# Nanobody edits against a Ferrovibrio PAS domain-containing protein

Target sequence: MAFHVPVEIDSRDARAQFTRLAPEQAVANPDCRLAIDLWQAKRAGRAMPARADFDPVELKPILPRLILIEVIEDPPDFRYRLAGTMSRDLRGVEVTGHSVLELVPQQHGLRLWNDLCEMQRERSLQYVQISVIASSGEPMSYRVLRLPLGGDGETMDMVMVVQDYGNSLPLLRKYFDDARGGGR

Starting nanobody, numbered sequentially: QVQLVESGGGLVQPGGSLRLSCAASGFTLSKVMMTWVRQAPGKGPEWIATIFWSGITSHDDSTKGRFTISRDNAKNTLYLQMTSLKPEDTALYYCAKGKGLMEIGVYDGLDYRGPGTQVTVSS

Predicted structure:
Amino acid sequence: MAFHVPVEIDSRDARAQFTRLAPEQAVANPDCRLAIDLWQAKRAGRAMPARADFDPVELKPILPRLILIEVIEDPPDFRYRLAGTMSRDLRGVEVTGHSVLELVPQQHGLRLWNDLCEMQRERSLQYVQISVIASSGEPMSYRVLRLPLGGDGETMDMVMVVQDYGNSLPLLRKYFDDARGGGR
Amino acid sequence: QVQLVESGGGLVQPGGSLRLSCAASGFTLSKVMMTWVRQAPGKGPEWIATIFWSGITSHDDSTKGRFTISRDNAKNTLYLQMTSLKPEDTALYYCAKGKGLMEIGVYDGLDYRGPGTQVTVSS
Repeated sequence: MAFHVPVEIDSRDARAQFTRLAPEQAVANPDCRLAIDLWQAKRAGRAMPARADFDPVELKPILPRLILIEVIEDPPDFRYRLAGTMSRDLRGVEVTGHSVLELVPQQHGLRLWNDLCEMQRERSLQYVQISVIASSGEPMSYRVLRLPLGGDGETMDMVMVVQDYGNSLPLLRKYFDDARGGGR
Repeated sequence: QVQLVESGGGLVQPGGSLRLSCAASGFTLSKVMMTWVRQAPGKGPEWIATIFWSGITSHDDSTKGRFTISRDNAKNTLYLQMTSLKPEDTALYYCAKGKGLMEIGVYDGLDYRGPGTQVTVSS
């Protein structure tokens, strides 16, 4: 048996849970539906479309909620290439140019790392619900859609992420502010 | 050629401390993921901790707070500081080099490992 031990997320942050949803559920969100429709149309029978297959005009309607994560070879990393304005509104910081490992709380970065390694292997869409509990005890959740991209149509070199926050942005912002060191 | 050599193991009483070292050659530690793993007789391998090129670390919950992974880039050496040792920590401890991007806690992406150093915790 290979050394398959389930990834152990930092238990001190047990209030965050990550739930895989069927990607088909993402179509209920108009931005996610647009992204899926474009992704399928551009793929043209390959495992995935290239970043270059997307016209910037086509992505404009979802740009505020759009994130691009680049696969880096040396040193090996997943790094934010582009993060729409809603990412900054949610997290209170600019993430463009930084590794996913730098996310706060750390469990979010570590879980994303493993999800992206899985996507690199499986070459399939991911739709994930992230459920958190505020310091006040209030439960909150948001969702993200992730779509692999690869210049050769087969090997992932970038990930397109569409954020689905619903109406929870102010409460989620406070959660991330508190995680960074006691709020603003 | 890639080489990993662990040292610092031995016999220690419960409650004791040890620092394990893993001397690496043939590659640069700060460019890869490095992992400590242990294996007790008759059991499967158990992930202990991983350090990324950036210096960020992740530790298994069962040893978190007692074991700490670190490295010295100038010496190209990986460390595992172990404290409050218990009999259940008795195992062969080895370091391993990742093969590019690999999942935390999974060893399918491991490129090389050392021969290991034995830690025995007994009164």

All structures and binding effects here, however plausible, are computed rather than measured.

## CDR1 and CDR3

If p.Met33Pro and p.Tyr107Val were the only differences from the starting binder, would binding remain the same?

Prediction: No, it is expected to decrease. Binder Met33 originally rests against target Trp113, while binder Tyr107 has no stable contact. The mutant cannot be placed reliably. Proline may remove packing or distort CDR1, but the two effects cannot be separated.

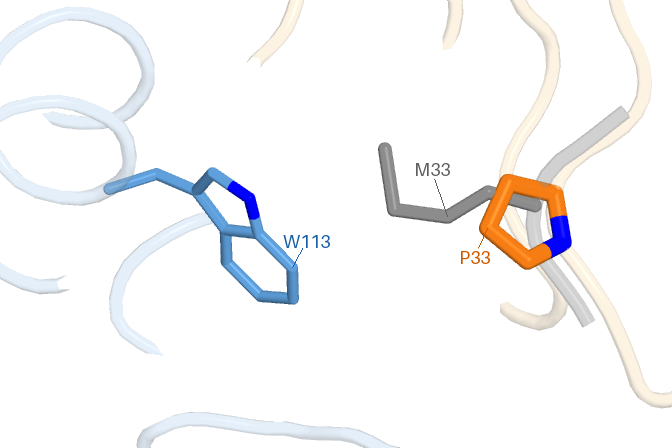
The p.Met33Pro edit beside target Trp113, with the old side chain gray, the new one orange and the target blue. The close-ups each come from a single predicted structure, whose polar contacts are dashed; the text goes by what most predictions agree on, which may be fewer bonds.

Would p.Ile104Arg with p.Asp108Tyr help or hurt the interaction?

Prediction: Hurt, severely, in the model. Binder Ile104 lies against target Leu110 and Trp113 and makes a backbone hydrogen bond to Asn114; binder Asp108 hydrogen-bonds to target His4. No dependable pose remains, perhaps because arginine brings charge into a hydrophobic patch while tyrosine disturbs a polar contact.

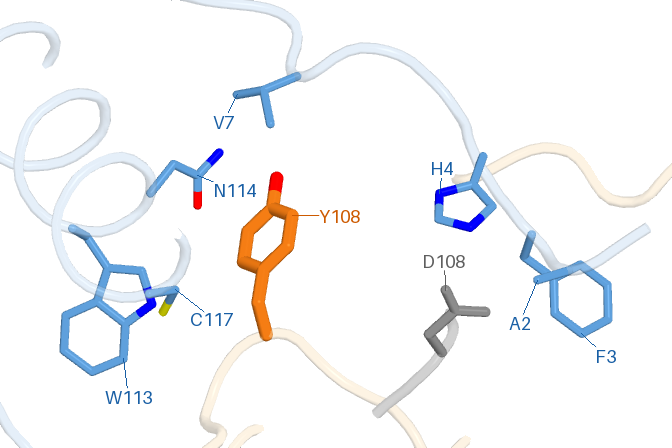
The p.Asp108Tyr edit, overlaid on the earlier pose, with target residues including His4 and Trp113.

Is complex formation favoured or disfavoured by p.Leu29Phe with p.Val32His?

Prediction: Favoured, and this mutant becomes the current lead. Neither position contacts the target consistently, before or after. However, binder Lys31 gains a salt bridge to target Asp74, and binder Ile56 gains packing against target Gln106, suggesting an indirect effect through the shape of CDR1.

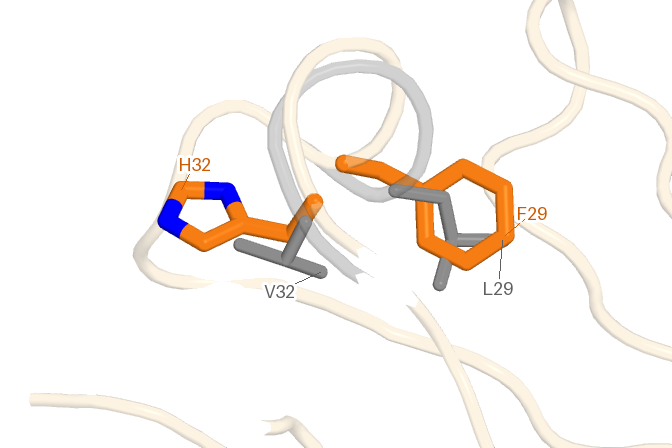
The p.Leu29Phe and p.Val32His edits, with no target residue near enough to draw.

If p.Lys31His were the only difference from the current lead, would binding remain the same?

Prediction: No, modelled binding weakens. The salt bridge to target Asp74 becomes a hydrogen bond, and the pose shifts. Histidine, shorter and mostly uncharged, is probably a poorer partner for the carboxylate.

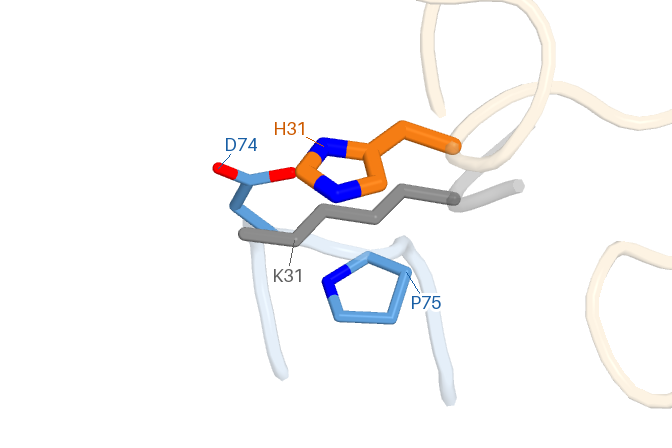
The p.Lys31His edit with target Asp74 and Pro75.

Would p.Met102Phe help or hurt the interaction?

Prediction: Hurt, by a large computed margin. Binder Met102 makes a backbone hydrogen bond to target Trp113, and the mutant has no trustworthy pose. That bond does not explain a side-chain preference, though a rigid ring may fit poorly where flexible methionine sits.

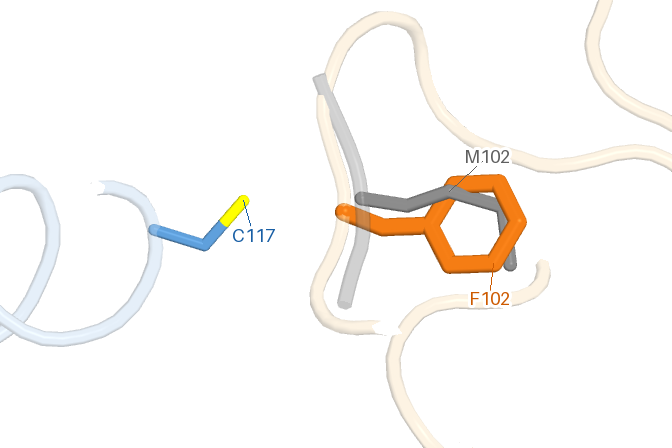
The p.Met102Phe edit with target Cys117.

## CDR2 and its surroundings

Is complex formation favoured or disfavoured by p.Phe52Tyr with p.Ile56Leu?

Prediction: Strongly disfavoured. Binder Phe52 sits against target Leu101 and Trp113, and binder Ile56 against target Leu101 and Gln106. The mutant's placement is uncertain. An added hydroxyl, altered branching or both may spoil a close fit.

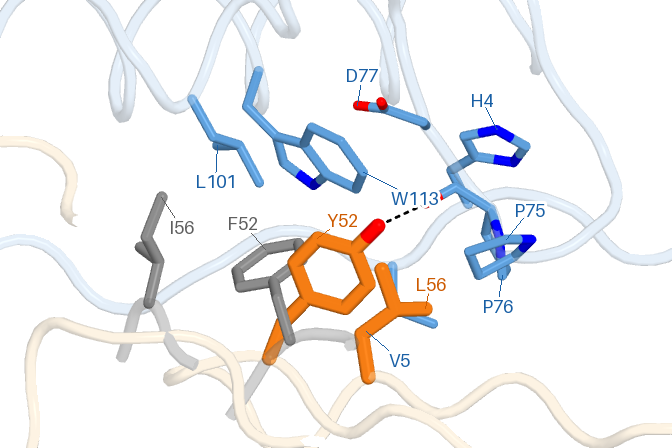
The p.Phe52Tyr and p.Ile56Leu edits with target residues including Leu101 and Trp113.

With p.Lys31His and p.Ile56Asn together, would binding stay the same?

Prediction: No, it is expected to fall sharply. The edits replace the binder's salt-bridge partner for target Asp74 and a side chain touching target Leu101 and Gln106, leaving no reliable pose. Since p.Lys31His alone costs less, polar asparagine probably adds damage by weakening nonpolar packing.

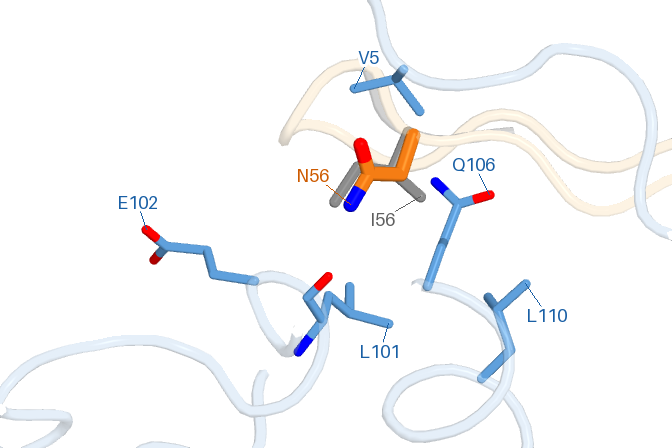
The p.Ile56Asn edit, overlaid on the earlier pose, with target residues including Leu101 and Gln106.

Would p.Ser54Asn help or hurt the interaction?

Prediction: Help, greatly, in the model, making this the current lead. Binder Ser54 has no lasting contact, whereas asparagine grazes target Leu101. Binder Ile104 also gains packing against target Asn114. These small changes do not fully explain so large a gain.

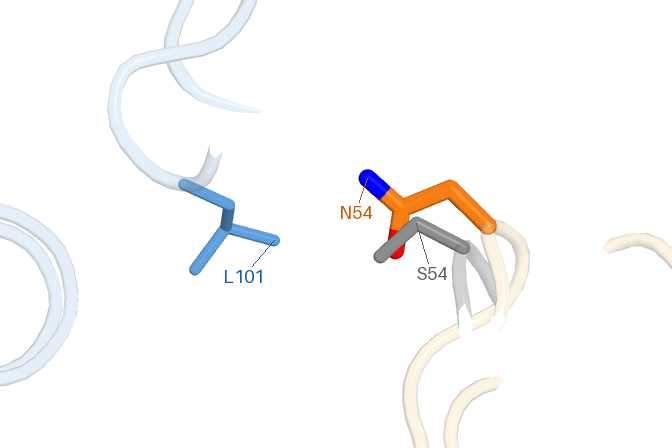
The p.Ser54Asn edit with target Leu101.

## CDR3 and the target's loop

Is complex formation favoured or disfavoured by p.Val106Asn with p.Tyr107Val?

Prediction: Favoured, and both edits join the current lead. Neither CDR3 position holds a steady contact in either form, and binder Phe52 loses packing against target Leu110, so the contacts leave the gain unexplained. Because p.Tyr107Val is tolerated here, proline looks the likelier problem in the first mutant.

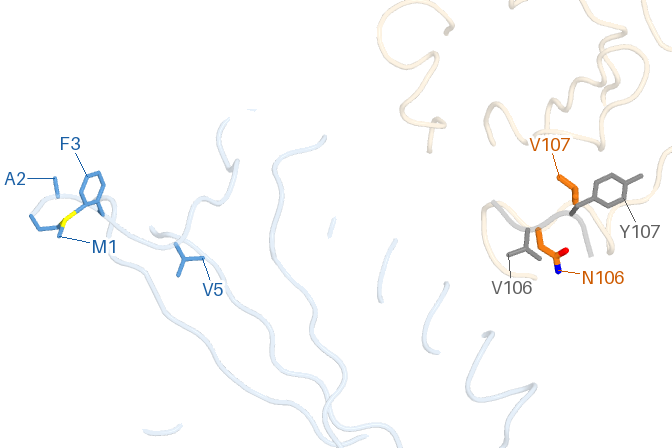
The p.Val106Asn and p.Tyr107Val edits with target Met1, Ala2, Phe3 and Val5.

If only p.Lys31Tyr and p.Gly100Phe were added, would binding remain the same?

Prediction: No, computed binding decreases. Binder Tyr31 trades the salt bridge for a hydrogen bond to target Asp74 and packing against Asp74 and Pro75. Binder Phe100 leans on target Glu73 and Pro76, where glycine only brushes Pro76. The added packing may not repay the lost charge pair or glycine's flexibility.

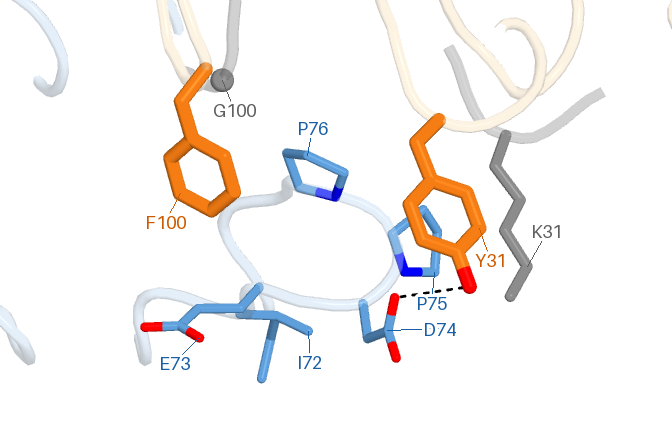
The p.Lys31Tyr and p.Gly100Phe edits with target Ile72 through Pro76.

Would p.Trp53Arg with p.Leu101Pro help or hurt?

Prediction: Hurt, with a steep modelled drop. In CDR2, binder Trp53 covers target Pro75 and Asp77 and hydrogen-bonds to the Pro76 backbone. In CDR3, binder Leu101 nestles among target Pro76, Asp77, Phe78 and Trp113. No convincing pose emerges, plausibly because both grips on this loop change at once.

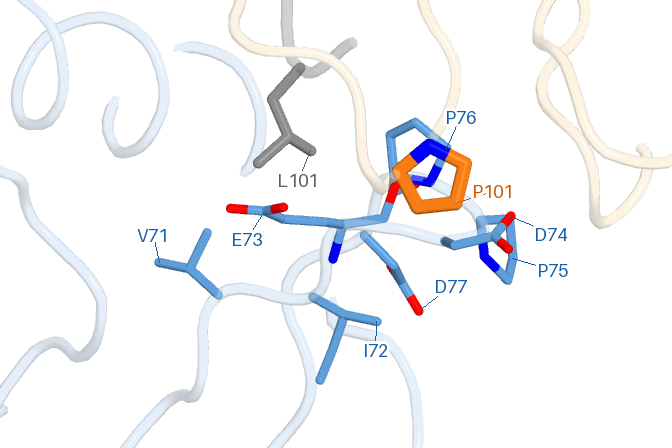
The p.Leu101Pro edit, overlaid on the earlier pose, with target Val71 through Asp77.

Is complex formation favoured or disfavoured by p.Phe52Lys with p.Leu101Tyr?

Prediction: Heavily disfavoured. Both original binder residues press against target Trp113, and the mutant cannot be positioned with confidence. Lysine may bury a charge, while tyrosine may overfill the leucine's space.

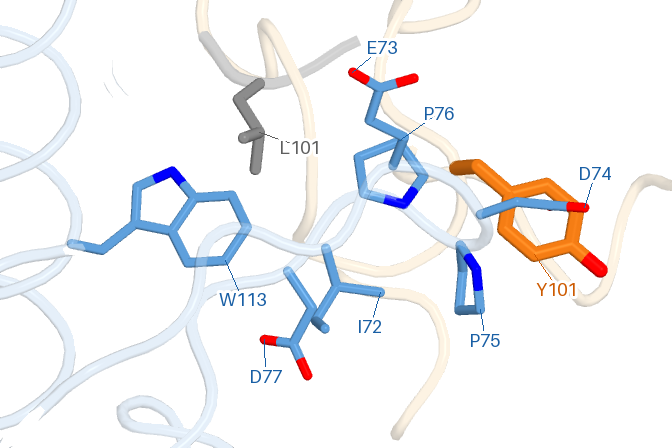
The p.Leu101Tyr edit, overlaid on the earlier pose, with target Ile72 through Asp77 and Trp113.

With p.Gly100Met and p.Ile104Leu, would binding stay the same?

Prediction: No, it is expected to drop greatly. Binder Met100 merely skims target Glu73 and Pro76. Binder Leu104 keeps target Leu110 and Asn114 but loses Trp113, and a salt bridge between binder framework residue Asp61 and target Arg15 disappears. Isoleucine's branching may suit this helix better, though either edit could contribute.

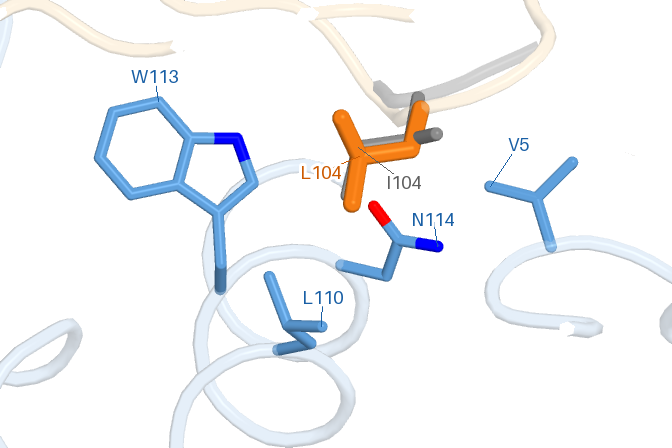
The p.Ile104Leu edit with target Val5, Leu110, Trp113 and Asn114.

Would p.Leu101Pro alone help or hurt?

Prediction: Hurt, badly, in the model. Proline retains none of leucine's contacts with target Pro76, Asp77, Phe78 and Trp113, and the binder sits differently. This edit suffices for a large loss, probably because proline lacks leucine's reach and constrains the backbone.

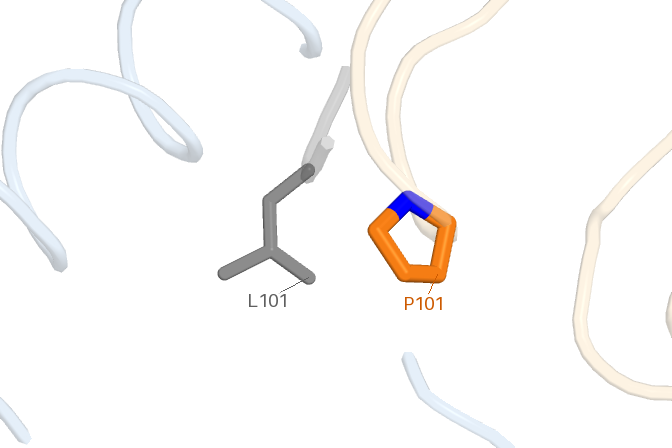
The p.Leu101Pro edit, with the old binder overlaid on the new pose and no target residue near enough to draw.

## The target's loop and adjoining helix

Is complex formation favoured or disfavoured by p.Lys31Glu with p.Trp53Ile?

Prediction: Strongly disfavoured. The mutant lacks a dependable pose. Glutamate probably repels target Asp74, which lysine attracts, while isoleucine has neither tryptophan's broad face for target Pro75 and Asp77 nor its side-chain hydrogen-bond donor.

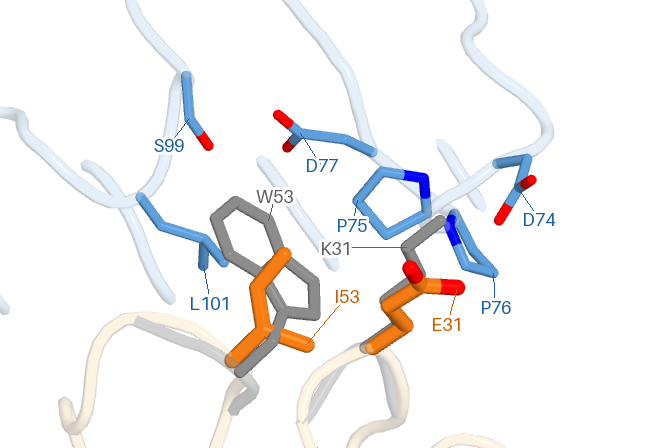
The p.Lys31Glu and p.Trp53Ile edits, overlaid on the earlier pose, with target residues including Asp74 through Asp77.

If p.Phe52Ile were the only difference from the current lead, would binding remain the same?

Prediction: No, modelled binding declines. Isoleucine still meets target Leu101 but misses Trp113. The pose shifts, bringing binder Met33 onto target Trp113 and binder Lys31 onto target Pro75, but breaking the salt bridges to target Asp74 and Arg15 and the hydrogen bond to Pro76. The phenyl ring appears to help align the interface.

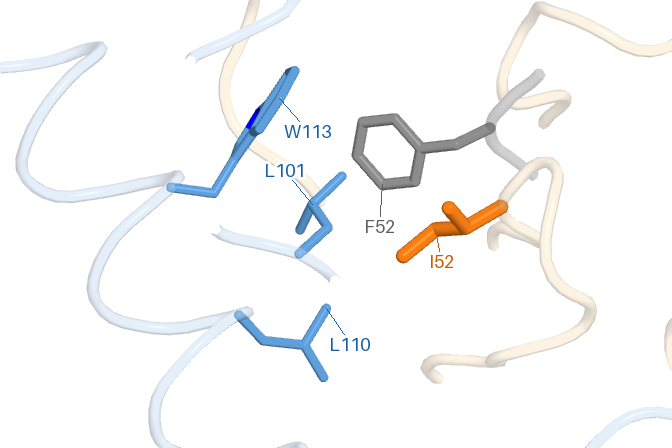
The p.Phe52Ile edit with target Leu101, Leu110 and Trp113.

Would p.Ile104Met help or hurt the interaction?

Prediction: It is expected to hurt. Like leucine, methionine keeps target Leu110 and Asn114 but loses Trp113. Binder Trp53 gains packing against target Pro76 and Trp113 yet gives up its hydrogen bond, and the salt bridge to target Arg15 breaks. Shape seems to matter here beyond hydrophobicity alone.

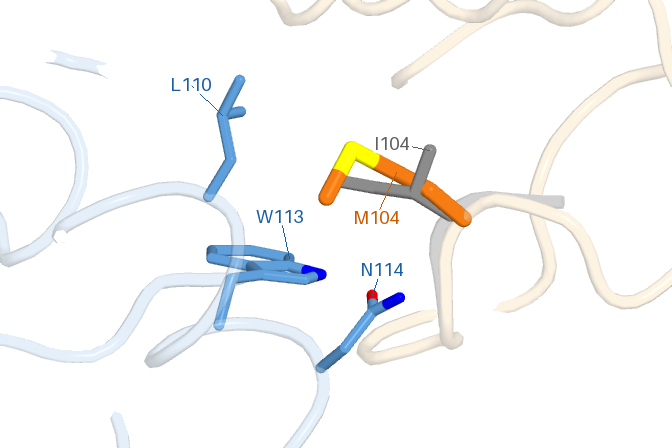
The p.Ile104Met edit with target Leu110, Trp113 and Asn114.

## The whole interface

The best design carries p.Leu29Phe, p.Val32His, p.Ser54Asn, p.Val106Asn and p.Tyr107Val. Its interface is confidently modelled, and it is predicted to bind far better than the start.

Final sequence: QVQLVESGGGLVQPGGSLRLSCAASGFTFSKHMMTWVRQAPGKGPEWIATIFWNGITSHDDSTKGRFTISRDNAKNTLYLQMTSLKPEDTALYYCAKGKGLMEIGNVDGLDYRGPGTQVTVSS

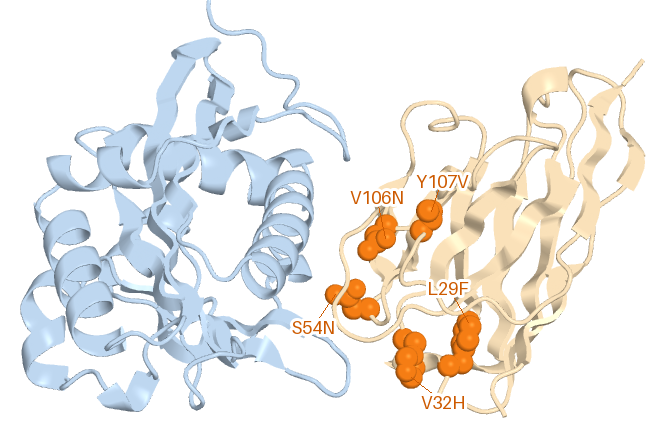
The final complex, with the target pale blue, the binder pale orange and side chains that differ from the start as orange spheres.

The predictions favour a closely fitted hydrophobic cluster around target Trp113, built from the binder's aromatic Phe52, aliphatic Leu101 and beta-branched Ile104. At the target's Asp74 to Asp77 stretch, they favour a positive charge at binder position 31 and a broad, hydrogen-bonding tryptophan at 53. Nonpolar Ile56 and flexible Met102 are also worth keeping in the binder. Its Asp61 and Glu103 pair with target Arg15 and Arg121, although neither is varied here.

The predicted gains come from binder positions with little or no direct contact, most clearly asparagine at 54. The predictions argue against proline at binder position 101, added charge in the hydrophobic cluster, giving up the salt bridge to target Asp74, and even conservative swaps that cost binder position 52 or 104 its contact with target Trp113.